Designing a helical minibinder for a Bacteroidota HD domain-containing protein

The target was an HD domain-containing protein from Bacteroidota, possibly a single domain of it. Its site was a largely hydrophobic surface of helices and loops toward the C-terminal end, bordered by basic side chains.

Target sequence: MNPLIEELLQKFQSAIGSDYDKYRNHVYRVFLNCLLLDTIKDNEDKYAIAAVFHDIGIWTNHTFDYLAPSIEQVKIYLTETNRQDCIEEIKLMIDNHHKISSYKAQYSQTVETFRQADWIDVSFGILTFGADKQSTQLNKQQFPTLGFHRFLIKATAKNFFKHPLNPLPMFKK

Starting binder sequence: MSRLERLKEEFDEIFENNSEEEAARIGVRGFPDLVRHIGEDSEESDKELVEYLLAYLMVMDRYRRRRRRR

Computed backbone of the complex, before any changes:
């Protein structure tokens, strides 16, 4: 278990409610996928923070338009913990995590790693980005999905029918 | 050829032969039929639904990037 992830998730336990275990397991799978893709130890805490906050707006603001709320929550946390130097990097990790195309601008090492790590998980491993499949399958065994993908499918389908050209927040702008 | 690649080819043809708006409507209309066909709640059925959405998103993103470069 990662103590930073646990501390942060417990802060949002009431907001996440009955979805807590499925989101916690998604957070851990994404975090572990980051570590498969990037072995730079100094980036580990940034992946942990981004993993907890990236989808949190779904529950704090009850919306699939969750990017801005998620970014606001992480900016508050980083300011309170004197990590203001990471705000832009982690904001970009969250802001770009759902994009299909590769991220190539500032902070590309962590922003692209986090984007790929999330896509590995939400795609059921259909997308691998070179990550070892045995390792991602072991991560899934340790942190089972618990219906997370069905939850996402229902939310995405609802948004897809209402906004066929903007099925995810990234396509609204 | 994998299912993902077959779906991407189908969506490529749809986006090549239609406006972005009409291609999107075709993609949206196909999803309920897939849900009815699958029927049962399982991890394998979830993976099939994810493949459909992924293929759609990948193709739509490629066509949107082509438009932005112009």
């Amino acid at each position: 278990m990662n103590p930073l992830i646990e501390e942060l998730l417990q802060k949002f336990q009431s907001a996440i409610g009955s979805d807590y275990d499925k989101y916690r397991n998604h957070v851990y799978r994404v975090f572990l996928n980051c570590l498969l893709l990037d072995t730079i130890k100094d980036n580990e805490d940034k992946y942990a923070i981004a993993a907890v906050f990236h989808d949190i707006g779904i529950w704090t603001n009850h919306t699939f338009d969750y990017l801005a709320p998620s970014i606001e929550q992480v900016k508050i946390y980083l300011t309170e913990t004197n990590r203001q130097d990471c705000i832009e990097e982690i904001k970009l990790m969250i802001d770009n995590h759902h994009k299909i195309s590769s991220y190539k601008a500032q902070y590309s090492q962590t922003v692209e790693t986090f984007r790929q790590a999330d896509w590995i998980d939400v795609s059921f491993g259909i997308l691998t980005f070179g990550a070892d499949k045995q390792s991602t399958q072991l991560n899934k065994q340790q942190f089972p999905t618990l219906g997370f993908h069905r939850f996402l499918i229902k939310a995405t389908a609802k948004n897809f029918f209402k906004h066929p050209l903007n099925p995810l927040p990234m396509f609204k702008k | 050829m994998s299912r993902l690649e077959r779906l991407k080819e189908e969506f490529d043809e749809i986006f090549e032969n239609n406006s972005e708006e009409e291609a999107a409507r075709i993609g949206v209309r196909g999803f309920p039929d897939l849900v009815r066909h699958i029927g049962e709640d399982s991890e394998e059925s979830d993976k099939e639904l994810v493949e459909y959405l992924l293929a759609y998103l990948m193709v739509m993103d490629r066509y949107r990037r082509r438009r932005r470069r112009r």

The binder had three helices and 70 residues, so residues numbered 100 or above here are always the target's. All structures and binding effects were computed, and none was tested experimentally. Each variant was built on, and compared with, the best design so far.

The first variant, with tyrosine in place of Glu21 and asparagine in place of Asp61, was predicted to leave binding about the same and was not kept. Tyr21 found no lasting partner. Asn61, on the third helix, stayed against Ile100, reached Phe171 and hydrogen-bonded to Ser101, with no evident benefit.

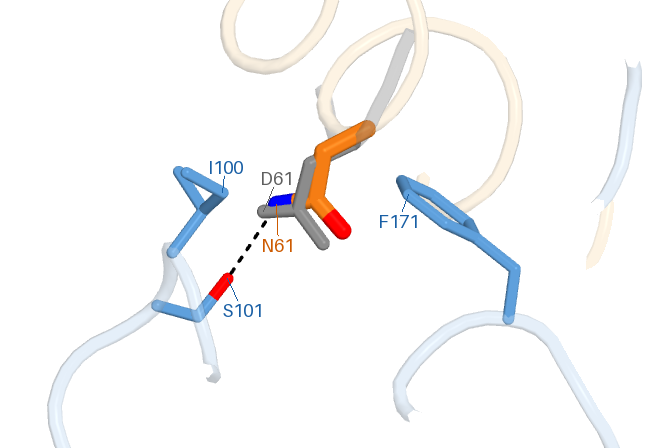
Asparagine (orange) in place of Asp61 (gray), with target residues Ile100, Ser101 and Phe171 (blue). In every panel, a dashed line is a polar contact in that particular model; the description keeps to bonds found in a majority of the models.

Tyrosine in place of Val50, isoleucine in place of Met60 and phenylalanine in place of Arg64 made the binder far less likely to bind, by the model. No reliable pose emerged. Val50 had sat against Ser123, Phe124 and Ile153, where a ring may not fit, and phenylalanine could not replace Arg64's side-chain hydrogen bonding.

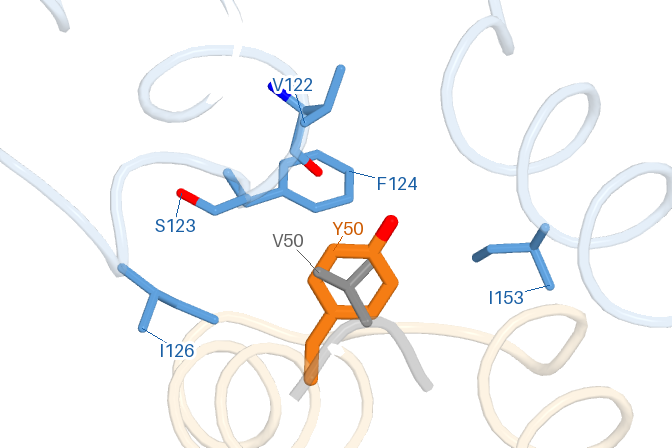
Tyrosine in place of Val50, overlaid on the earlier pose near Ser123, Phe124 and Ile153.

Next came aspartate in place of Glu43, methionine in place of Leu53 and serine in place of Tyr56, which the calculation strongly disfavored. The binder again could not be placed with confidence. Leu53 and Tyr56 had both covered Phe160, and serine was probably too short to preserve that cover or the tyrosine's hydrogen bond to the Pro164 backbone.

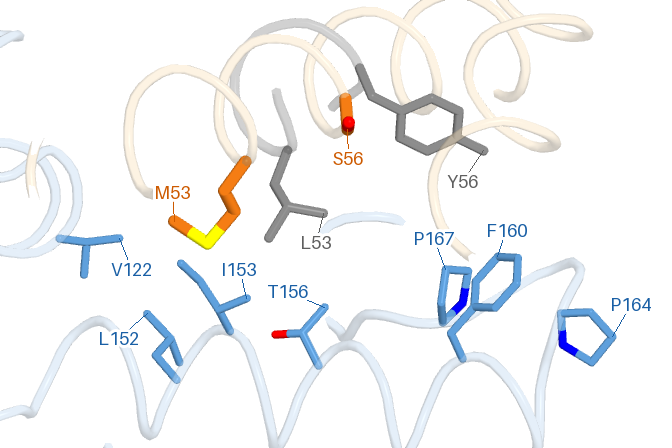
Methionine in place of Leu53 and serine in place of Tyr56, near Phe160 and Pro164.

Lysine in place of Glu21, aspartate in place of Glu43 and methionine in place of Leu57 were predicted to be harmless, though no gain, and were set aside. Lys21 stayed clear of the target, and Met57 retained only Leu168 among the leucine's partners. Asp43 preserved the salt bridge to Lys140, suggesting it had not caused the previous loss by itself.

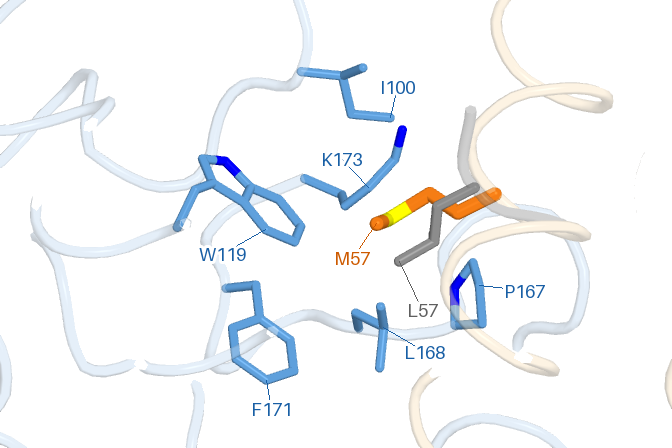
Methionine in place of Leu57, with Ile100, Pro167, Leu168 and Phe171.

Glutamate in place of Ala24 and proline in place of Asp41 were predicted to strengthen binding, and both were carried forward. Glu24 gave up the alanine's packing on Pro164 and Leu165, while Pro41 touched Arg150 without the former salt bridge. The binder shifted, bringing Phe31 to Thr156 and Pro32 to Phe160. Proline may have stiffened its loop, but the contacts did not clearly explain the gain.

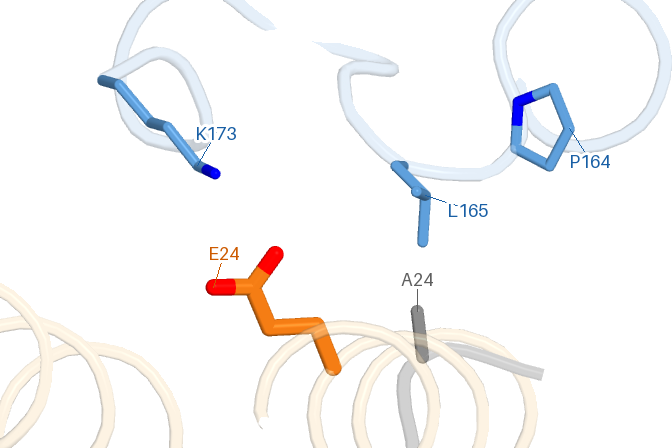
Glutamate in place of Ala24, near Pro164, Leu165 and Lys173.

With glutamine in place of Glu43 and phenylalanine in place of Leu49, binding was predicted to weaken. Neutral Gln43 lost the Lys140 salt bridge and its hold on Phe124. Phe49 added Thr156 to its contact with Ile153, but Phe31 left Thr156 and Ala157. Either lost charge or added bulk could have been responsible.

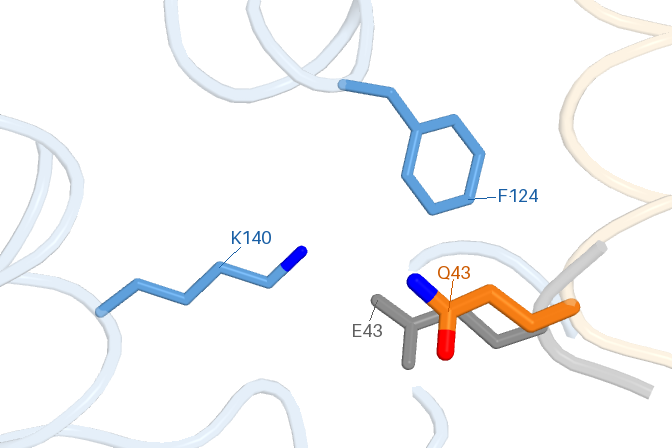
Glutamine in place of Glu43, beside Phe124 and Lys140.

Alanine in place of both Glu24 and Pro32, with glutamine in place of Met60, was predicted to stabilize the complex, giving a new best design so far. The pose shifted again: Ala24 returned to Pro164 and Leu165, Val28 regained Phe161 and Pro164, and Ala32 met Phe161. Gln60 hydrogen-bonded to the Leu165 backbone, where the methionine had only grazed Met170 and Phe171. Renewed second-helix packing and this polar contact may both have helped.

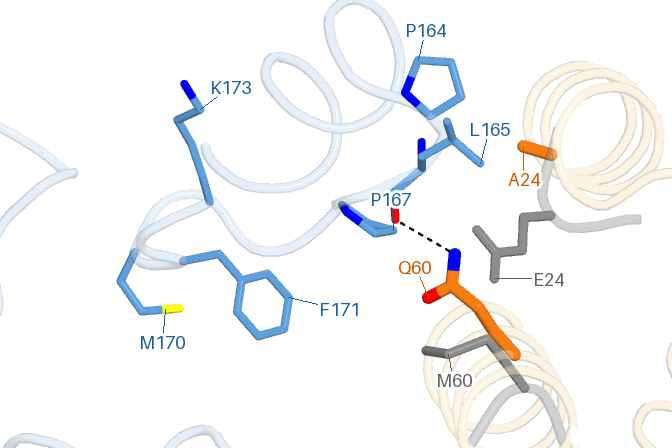
Alanine in place of Glu24 and glutamine in place of Met60, near Pro164, Leu165 and Phe171.

Tyrosine in place of Leu4, glutamate in place of Gly27 and histidine in place of Glu51 made binding neither more nor less likely, by the model, and were dropped. Tyr4 and His51 lay on Ile126 like their predecessors, and Glu27 only brushed Phe160. His51 added a hydrogen bond to the Ser123 backbone, while Lys47 left Ile126.

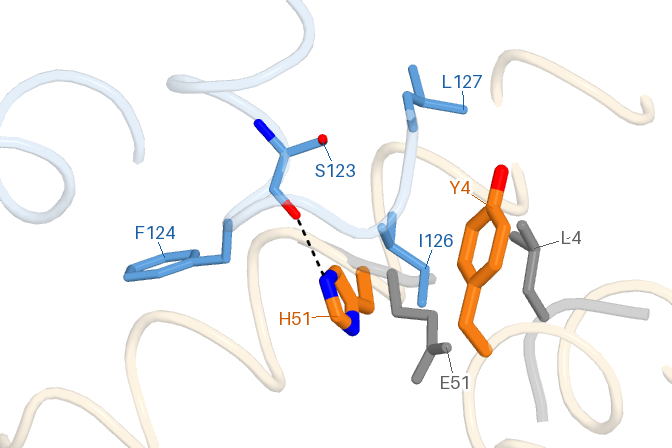
Histidine in place of Glu51 and tyrosine in place of Leu4, near Ser123 and Ile126.

A variant with isoleucine in place of Ala32, leucine in place of Val50 and valine in place of Asp61 was predicted to be very harmful. Ile32 and Val61 kept the same partners, Phe161 and Ile100. Leu50 traded Ser123 for His149, and Asp46 came off Phe124. As with tyrosine, a larger residue at position 50 may have crowded this patch.

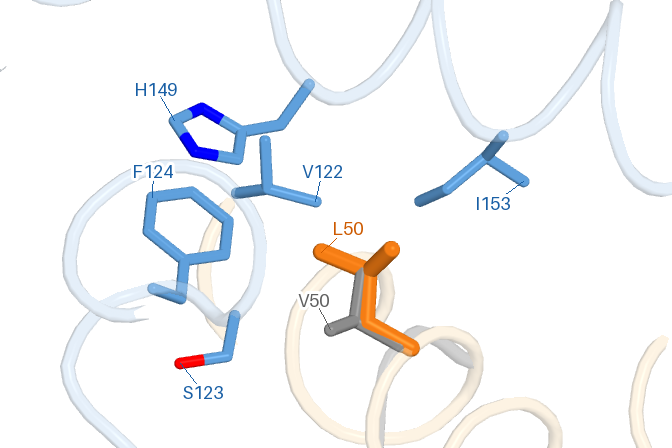
Leucine in place of Val50, among Ser123, Phe124, His149 and Ile153.

Phenylalanine in place of Val28, tryptophan in place of Phe31 and aspartate in place of Glu51 were predicted to weaken binding greatly. Phe28 lost Pro164, Trp31 exchanged Phe161 for Ile153, and the shorter Asp51 scarcely reached Ile126. Ala32 and Leu53 also parted from Phe161 and Phe160, respectively, suggesting that the bigger rings disturbed a close fit.

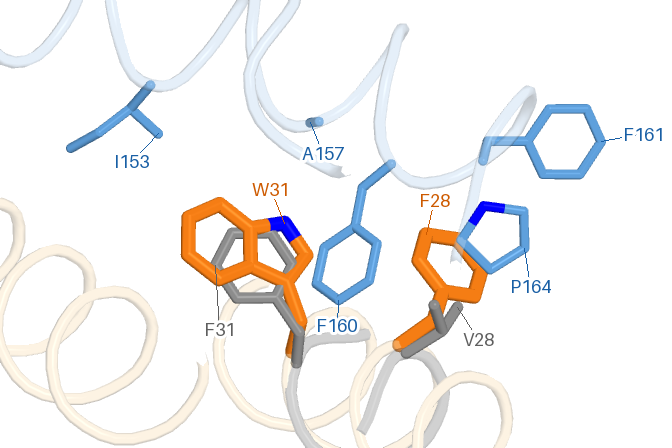
Tryptophan in place of Phe31 and phenylalanine in place of Val28, near Ile153, Phe160 and Phe161.

Tyrosine in place of both Lys47 and Leu54, with phenylalanine in place of Leu53, was predicted to destabilize the complex severely. Tyr47 kept Phe124 and Ile126, but Tyr54 lost Ile126. Phe53 extended to Pro167 and Leu168, perhaps displacing Tyr56, which lost Pro167. The added aromatic bulk apparently fitted poorly along the third helix.

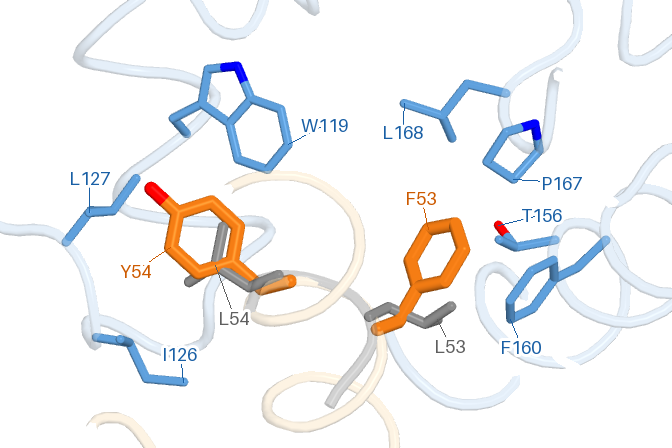
Tyrosine in place of Leu54 and phenylalanine in place of Leu53, near Trp119, Leu127, Phe160 and Pro167.

The calculation was indifferent to methionine in place of Leu57 with glutamate in place of Asp61, so neither was retained. Met57 matched the leucine's packing on Ile100, Pro167 and Leu168. Glu61 hydrogen-bonded to Ser101, a contact that again brought no apparent advantage.

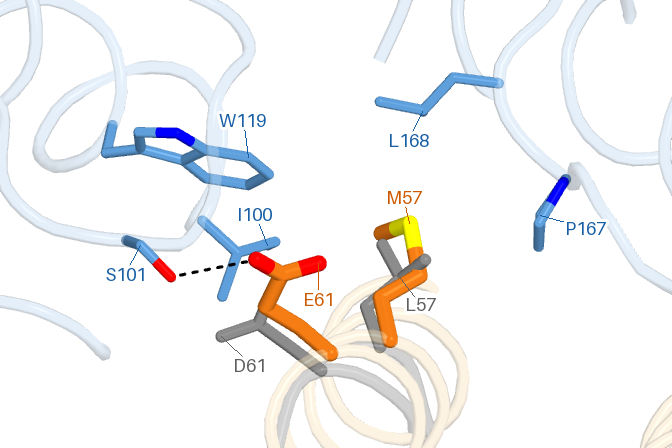
Methionine in place of Leu57 and glutamate in place of Asp61, with Ile100, Ser101, Pro167 and Leu168.

Lysine in place of Ala24 and glycine in place of Asp46 left the binder much less likely to bind, by the model. In a shifted pose, Lys24 abandoned Pro164 and Leu165 for Asn166 and Phe171. Gly46 forfeited the Arg150 salt bridge and most packing on Phe124 and Ile153, and may have loosened its helix. Since position 24 had earlier accommodated glutamate, the glycine was the likelier cause.

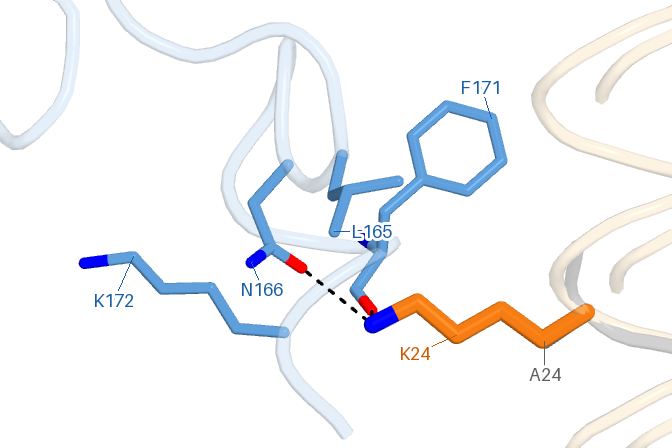
Lysine in place of Ala24, with the old binder overlaid on the new pose near Leu165, Asn166 and Phe171.

Arginine in place of Glu43, methionine in place of Asp46 and serine in place of Leu57 were heavily disfavored by the calculation. There was no dependable pose to inspect. The substitutions removed the acidic partners of Lys140 and Arg150, introduced a potentially repulsive positive charge, and stripped hydrophobic bulk from beside Ile100, Pro167 and Leu168.

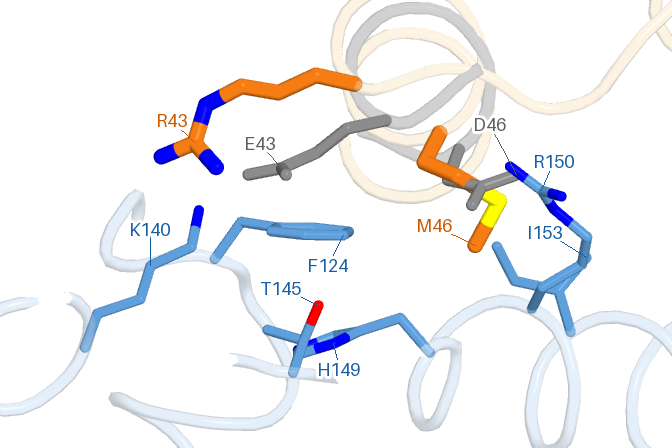
Methionine in place of Asp46 and arginine in place of Glu43, overlaid on the earlier pose near Phe124, Lys140 and Arg150.

Isoleucine in place of Glu20, with lysine in place of both Gly27 and Phe31, was predicted to weaken binding sharply. Ile20 hardly met Leu165, which the glutamate had rested on, and neither lysine engaged the target steadily. Losing Phe31's ring from the nonpolar surface of Ala157, Phe160 and Phe161 probably cost most.

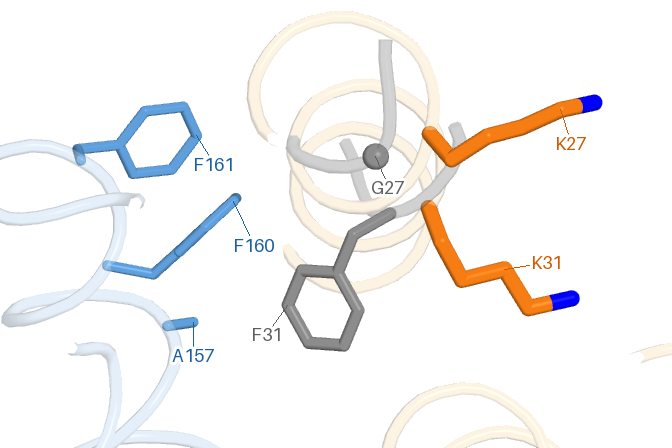
Lysine in place of both Phe31 and Gly27, near Ala157, Phe160 and Phe161.

Tyrosine in place of Glu21, phenylalanine in place of Leu49 and isoleucine in place of Leu57 were predicted to be harmful. Tyr21 stayed peripheral, Phe49 remained on Ile153, and Ile57 lost Pro167. Branching near the backbone may have suited position 57 poorly, although Phe49 had also appeared in an earlier setback.

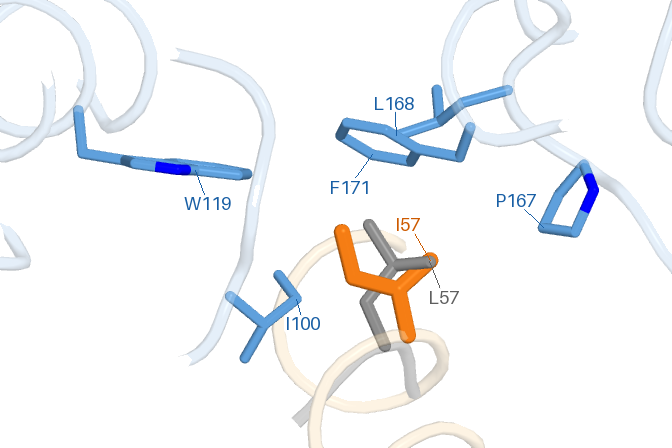
Isoleucine in place of Leu57, with Ile100, Pro167 and Leu168.

Aspartate in place of Pro41, valine in place of Leu57 and glycine in place of Arg65 were predicted to destabilize the complex. Asp41 recovered its salt bridge to Arg150, but Val57 swapped Leu168 for Phe171, and Gly65 gave up Ser101. The restored charge pair evidently could not offset the shorter side chains or the lost proline.

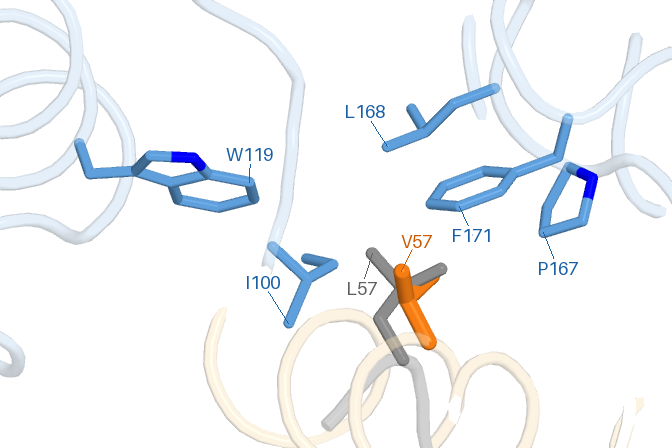
Valine in place of Leu57, with Ile100, Pro167, Leu168 and Phe171.

Alanine in place of Gly27, threonine in place of Val50 and methionine in place of Leu57 were favored by the calculation and kept. Ala27 only skimmed Phe160, Thr50 retained just Phe124, Met57 kept the leucine's partners, and Pro41 left Arg150, so the contacts did not explain the gain. Met57 had appeared only in neutral variants before, which pointed tentatively to alanine steadying the second helix or threonine suiting its surroundings.

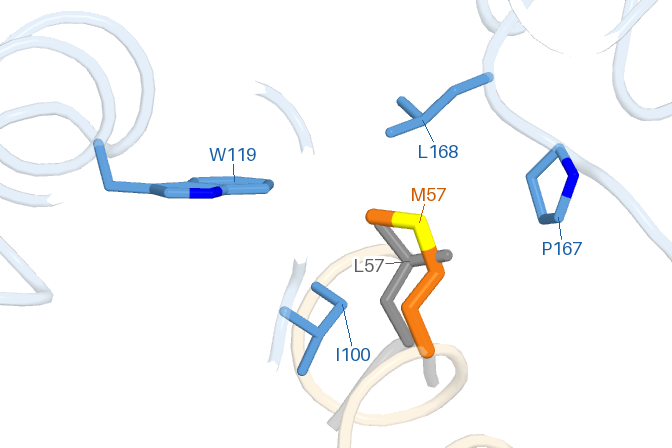
Methionine in place of Leu57, with Ile100, Trp119, Pro167 and Leu168.

This variant was the best overall, with a confidently modeled interface and far stronger predicted binding than the start. It differed from the starting binder by Ala27, Ala32, Pro41, Thr50, Met57 and Gln60.

Final binder sequence: MSRLERLKEEFDEIFENNSEEEAARIAVRGFADLVRHIGEPSEESDKELTEYLLAYMMVQDRYRRRRRRR

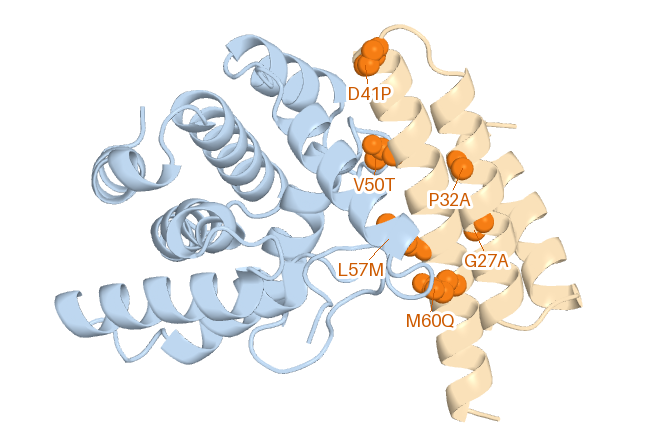
The final complex, with the target pale blue, the binder pale orange and side chains changed from the start as orange spheres.

Because substitutions always came in groups, preferences at single positions remained inferences. The predictions favored a close hydrophobic fit from the binder's second helix, with Ala24, Val28, Phe31 and Ala32 covering Phe160, Phe161, Pro164 and Leu165. On the third helix they favored Leu53 and Tyr56 against Phe160, Leu54 against Trp119 and Leu127, leucine or methionine at 57 against Ile100, Pro167 and Leu168, and a compact threonine or valine at 50 beside Phe124.

Around this core, the predictions favored acidic residues at 43 and 46 facing Lys140 and Arg150, proline in the loop at 41, and hydrogen bonds from Tyr56, Gln60 and Arg64 to the backbone of Pro164 and Leu165. Positions 21 and 61 tolerated several substitutions without gain. They disfavored variants that enlarged positions 28, 31, 49, 50 or 54, put a ring at 53, removed either acid, made 31 charged, or placed serine, valine or isoleucine at 57.